# Designing a minibinder for a bacterial acetyltransferase

The target is a bacterial acetyltransferase.

Target sequence: MADIKQGDHKFYTGEDENNPETVITYNDVSDDQIEINHTGVPSEMGGQGLGTALVEAVVNYARDNGKKVSATCPFAAKVIEKHPEFQDVYKG

Starting binder: DLFSEETIRKAAKLFAKAAGSPEYEDLARSYLKRLGERNREAARRFLAINEYDGDYVFMLLEDAIKEKGKPVSEKFVEAVLREVMRNLGLL

Every structure and binding outcome here is a computer prediction, not a measurement.

## Variant 1

What A11L, K17R, Y52E and F58R do, basically, is sharply reduce predicted binding. In the starting binder, K17 and F58 lie against target G47, and Y52 shares a backbone hydrogen bond with target V41. The variant has no reliable placement on the target, so its contacts can't tell us which mutation is responsible. The start remains the working design.

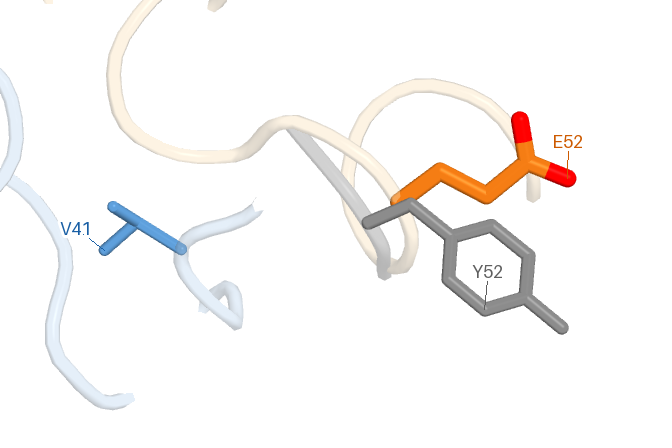
Y52E laid onto the earlier design's pose by target V41, with the old side chain gray, the new one orange and the target blue. Throughout, dashed lines are the polar contacts of just the one model drawn; the text counts only contacts that most of the models share.

## Variant 2

With E51A and Y52H, binding is expected to increase over the working design. Binder E51 sat near target E44, negative beside negative. Alanine removes that likely repulsion and gains a backbone hydrogen bond with target S43, while H52 keeps the backbone bond to target V41. Charge relief is a plausible explanation, though neither mutation is tested alone. Both carry forward.

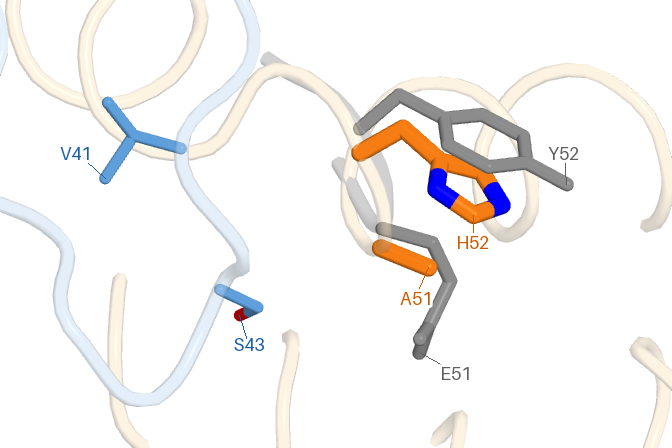
Y52H and E51A with target V41 and S43.

## Variant 3

For D53E, P71G, K75E and N87R, we'd expect stronger binding than the working design's. Binder E53 offers the same charge as aspartate with a longer reach, but here it still only grazes the target around H38 and T39. The other positions make no lasting contact with the target, so the contacts don't explain the gain. All four mutations are kept.

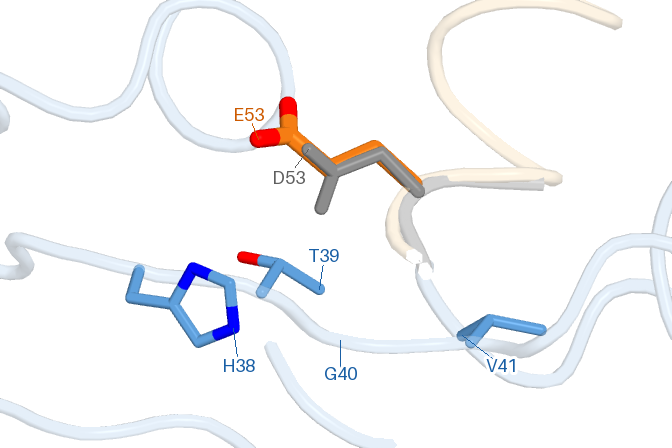
D53E beside target H38, T39, G40 and V41.

## Variant 4

Add N50T and L60Y, and the binder is now predicted to bind far less readily. Binder N50 hydrogen-bonded to target S43, which the shorter, branched threonine only brushes. Binder K10 also loses its backbone hydrogen bond to S43. Y60 gains a contact with target K78, but a new contact need not be a favorable one, and either mutation could be costly. Both are dropped.

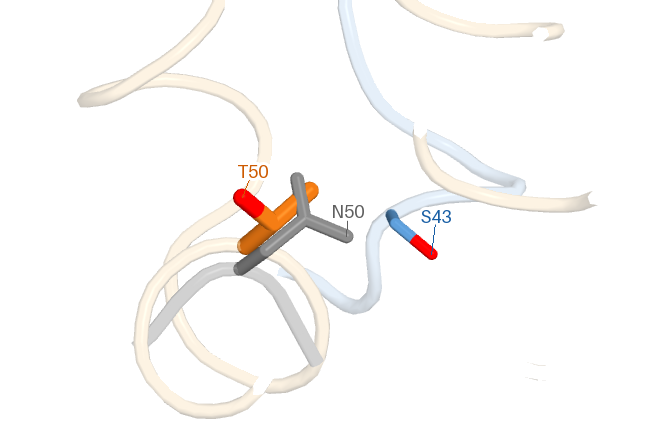
N50T next to target S43.

## Variant 5

What K10I, K17A, A51S and M59F do is cut predicted binding steeply. No dependable complex emerges, and the working design stays. Isoleucine can't reproduce binder K10's salt bridge with target E44, nor alanine K17's hydrogen bond to the target G46 backbone. Rigid phenylalanine may also fit less well than methionine against target F75 and K78.

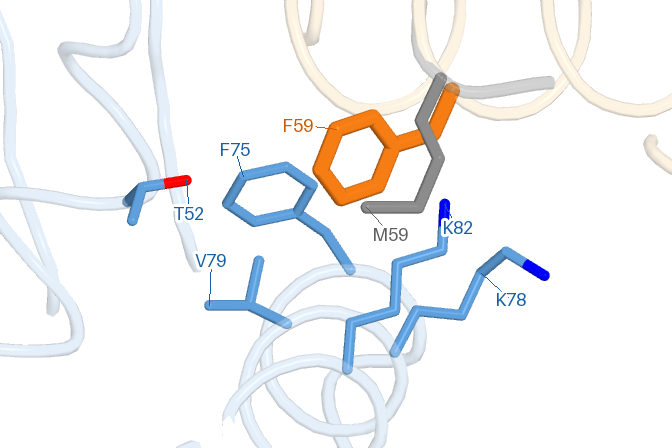
M59F among target F75, K78, V79 and K82.

## Variant 6

Once K10G, L14I, K17R and Y56M are in, binding is expected to fall far below the working design's. The original binder residues covered much of the site: K10 at target E44, L14 and K17 along the G46–G47 loop, and Y56 on P74 and F75. With the variant's position uncertain, the loss can't be traced to any one of them. Nothing is kept.

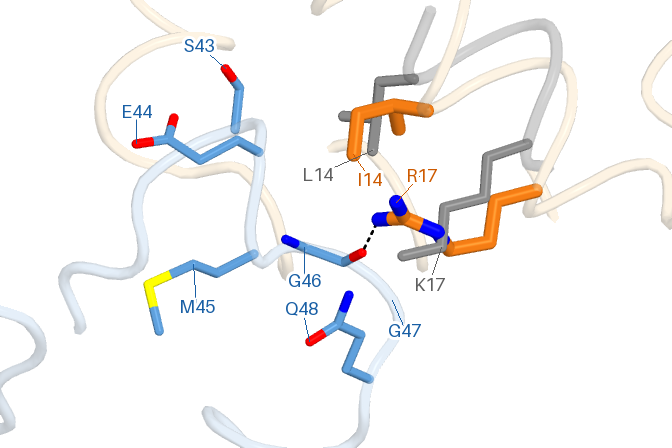
K17R and L14I along target residues S43 to Q48.

## Variant 7

For N50A and F58M, we'd expect much weaker binding, and the pair is discarded. Alanine gives up binder N50's hydrogen bond to target S43. M58 still rests on target G47, but binder K17 no longer does, and K10 loses its backbone bond to S43. Perhaps a flexible methionine supports this region less well than a flat ring, though its effect isn't isolated.

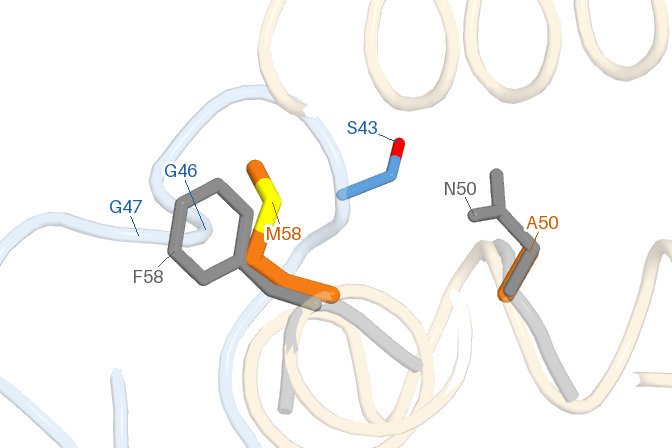
F58M and N50A with target S43, G46 and G47.

## Variant 8

Bring in A51D and M59K, and the modelled binder now binds less readily. D51 keeps the backbone bond with target S43 but puts a negative charge back beside target E44. K59 trades methionine's packing against target F75 and K78 for a positive charge near target K82. Repulsion plausibly hurts in both places, and neither mutation stays.

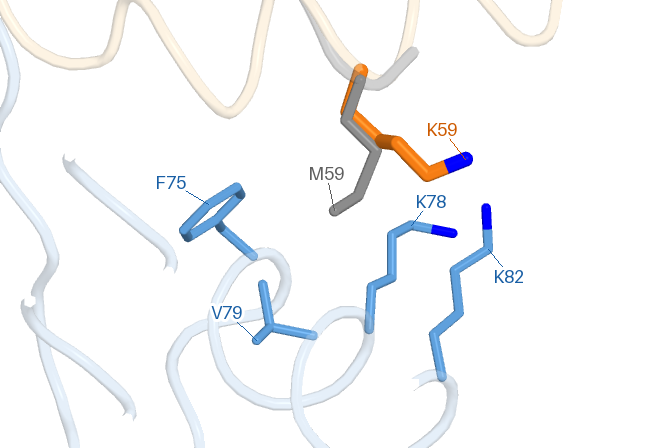
M59K facing target F75, K78, V79 and K82.

## Variant 9

What D1S and R44A do, basically, is boost predicted binding. Binder position 1 is at the start of the chain and position 44 is in helix 3, and neither engages the target consistently before or after. The contacts offer no explanation, but both mutations join the working design.

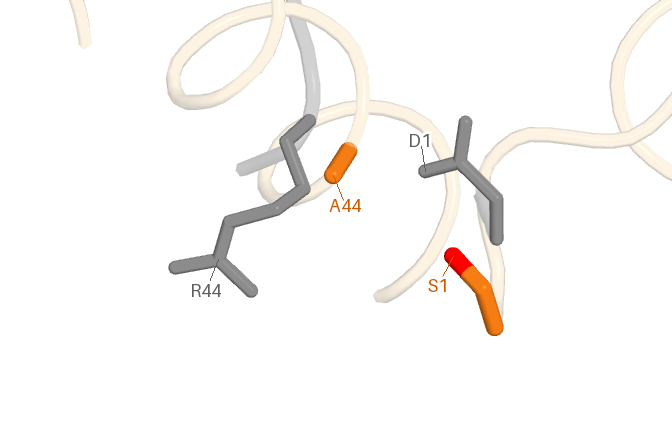
D1S and R44A, with no target residue close enough to draw.

## Variant 10

With L14H and D55Y, expected binding drops a long way, and the working design stands. Binder D55 nestles against target V41 and F75 and hydrogen-bonds to the backbone of G47 and G51. A small carboxylate suits a loop's backbone NH groups, and bulky tyrosine probably can't substitute. However, the variant can't be placed reliably, and it also changes L14, which rested on target G46.

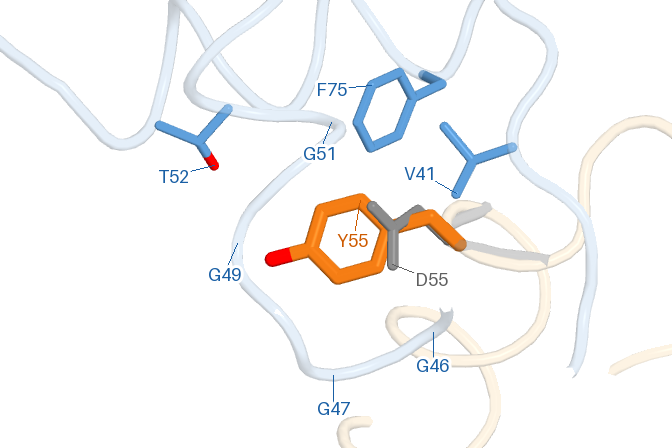
D55Y amid target V41, G47, G51 and F75.

## Variant 11

For L14N and M59D, we'd expect far weaker binding than the working design's. D59 forms salt bridges with target K78 and K82, and binder D63 gains one with K78. But the hydrophobic packing of M59 and L14 disappears, along with K17's contact with target G47 and the hydrogen bonds from K10 and N50 to target S43. The new charge pairs apparently can't cover those losses. Both mutations are dropped.

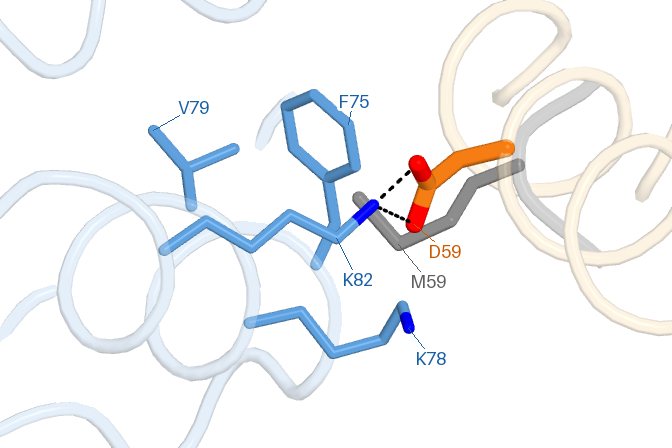
M59D near target F75, K78, V79 and K82.

## Variant 12

Add L2P and F58Y, and the binder is predicted to bind about as before. Binder position 2 stays out of the interface, and Y58 lies against target G47 as phenylalanine did. Glycine leaves its backbone exposed, and either flat ring seems able to cover it. The working design is unchanged.

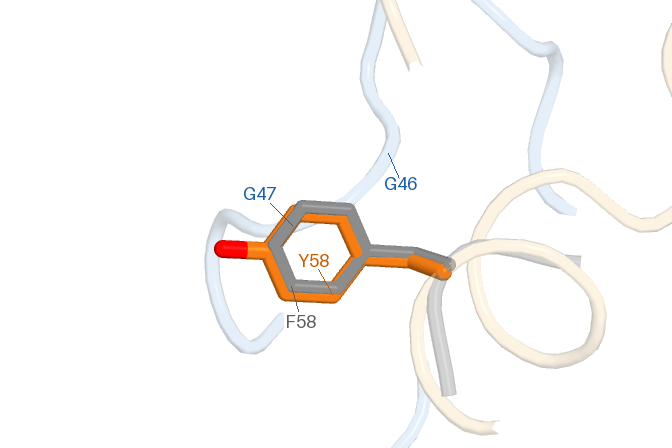
F58Y beside target G46 and G47.

## Variant 13

What G54H and Y56L do is greatly reduce predicted binding. Binder G54 comes close enough to target V41 to share a backbone hydrogen bond, so there may be no room for histidine. Leucine also removes the aromatic ring that met target P74 and F75. Without a trustworthy bound structure, both explanations remain guesses. Neither mutation is kept.

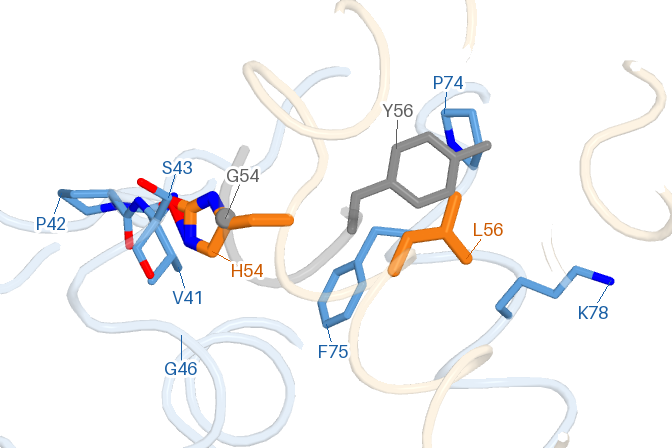
G54H and Y56L with target V41, P74, F75 and nearby residues.

## Variant 14

Once K10D, A11V, L14G and E53Y are made, binding is expected to decrease sharply. K10D reverses the charge that paired with target E44, L14G strips away the side chain on target G46, and tyrosine replaces a glutamate that now leans on target H38. Any of these could matter, as the variant finds no convincing placement. The set is discarded.

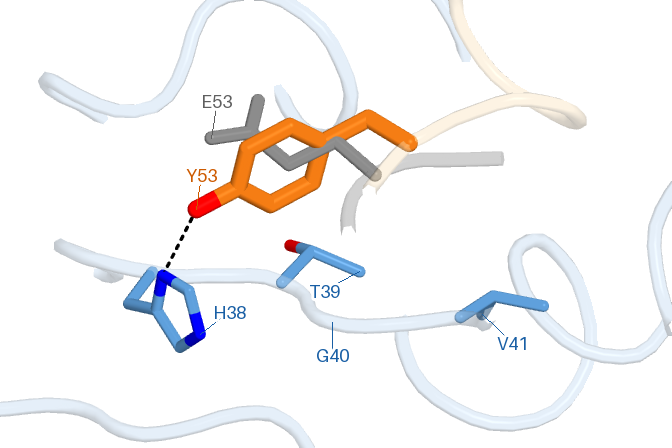
E53Y alongside target H38, T39, G40 and V41.

## Variant 15

For H52I and E53D, we'd expect weaker binding, so the working design stays. I52 keeps the backbone bond with target V41, while the shorter D53 no longer reaches target H38. That lost contact may account for the decline, though branched isoleucine could also sit awkwardly at the end of binder helix 3.

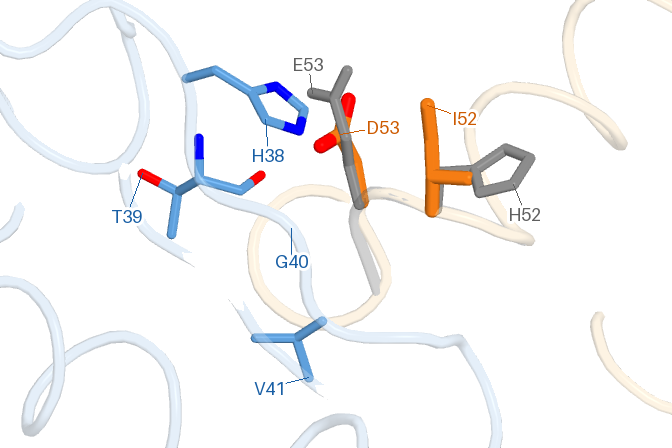
H52I and E53D by target residues H38 to V41.

## Variant 16

Bring in F3Y, K33R, N50A and L61M, and the modelled binder binds much as before. Of these positions, only 50 meets the target, where alanine replaces asparagine's hydrogen bond to target S43 with one between backbones. Binder K10 loses its bond to S43 again, which suggests that this loss alone doesn't explain variants 4 and 7. N50 looks replaceable in this setting, but nothing carries forward.

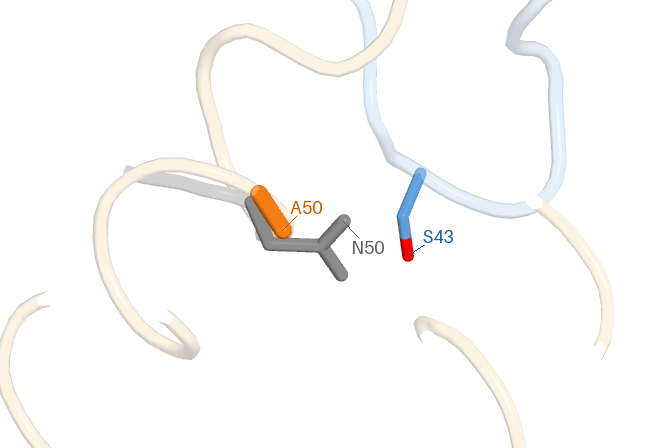
N50A next to target S43.

## Variant 17

What K10F and D55E do, basically, is lower predicted binding by a wide margin. F10 still touches target E44 but can't form the salt bridge. E55 keeps aspartate's contacts and adds hydrogen bonds to the backbone of target G49 and L50, while binder D63 pairs with target K78. The lost bridge, or strain from fitting a longer side chain into the loop, may outweigh these additions. Both mutations are dropped.

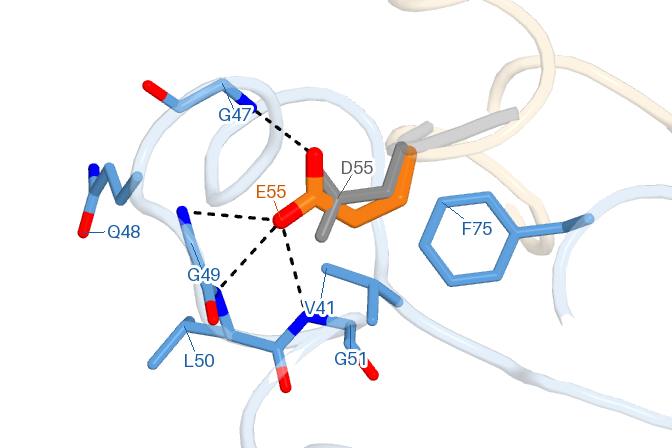
D55E with target V41, F75 and residues G47 to G51.

## Variant 18

With K10R, E53W, D55E and M59L, binding is expected to fall well below the working design's, and none is kept. Apart from the large tryptophan replacing E53 by target H38, these are conservative swaps, yet no reliable complex results. Shape may matter as well as charge and hydrophobicity, but there are no dependable new contacts to judge by.

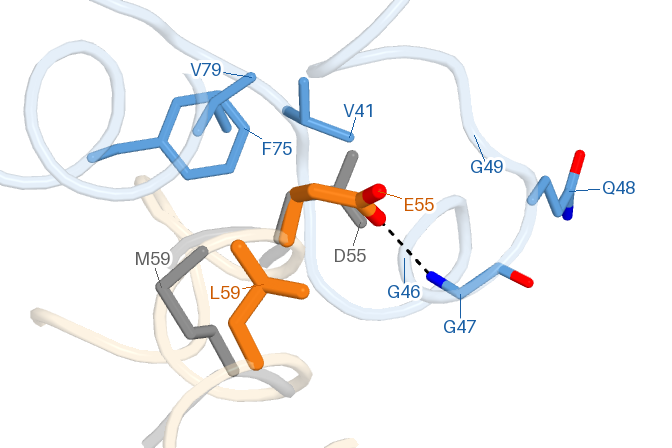
D55E and M59L near target V41, G47, F75 and V79.

## Variant 19

For K17S, H52N, E53Q and F58A, we'd expect much weaker binding. N52 preserves the backbone bond with target V41, but Q53 only skims target H38. S17 loses hold of the target's G46–G47 loop, and A58 hardly reaches it. Uncovering that loop is a likely contributor, and the working design is retained.

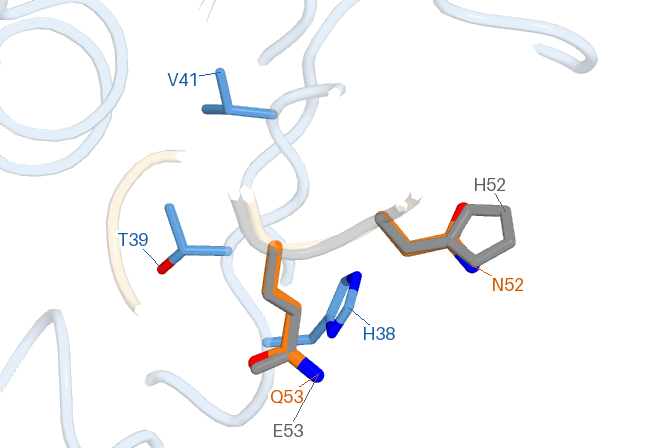
H52N and E53Q with target H38, T39 and V41.

## The final design

The best design is variant 9, which carries D1S, R44A, E51A, Y52H, D53E, P71G, K75E and N87R. It is predicted to bind far better than the start, with a confidently modelled interface.

Final sequence: SLFSEETIRKAAKLFAKAAGSPEYEDLARSYLKRLGERNREAAARFLAINAHEGDYVFMLLEDAIKEKGKGVSEEFVEAVLREVMRRLGLL

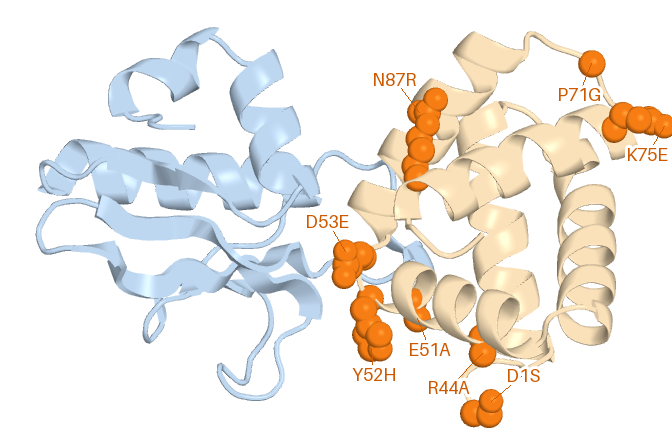
The final complex, with the target pale blue, the binder pale orange and side chains that differ from the start as orange spheres.

## What this target wants

The predictions favor a binder that closely follows the target's glycine-rich loop. Binder D55 hydrogen-bonds to its backbone, while L14, K17 and an aromatic ring at position 58, phenylalanine or tyrosine, cover target G46 and G47. Binder positions 51, 52 and 54 bond through their backbones to target S43 and V41. The favored combination there is alanine, histidine and glycine, with glutamate at 53 reaching target H38. N50 also bonds to S43, though alanine is tolerated in one setting.

Near target E44, the predictions favor lysine at binder position 10 and no acid at 51. Against the target helix bearing P74, F75 and K78, they favor aromatic Y56 and flexible, hydrophobic M59.

The changes to avoid appear to be either charge at position 59, extra bulk at 54 or 55, and smaller side chains over the loop. Because mutations always come in groups here, each preference is an inference, and some predicted gains have no explanation at the interface.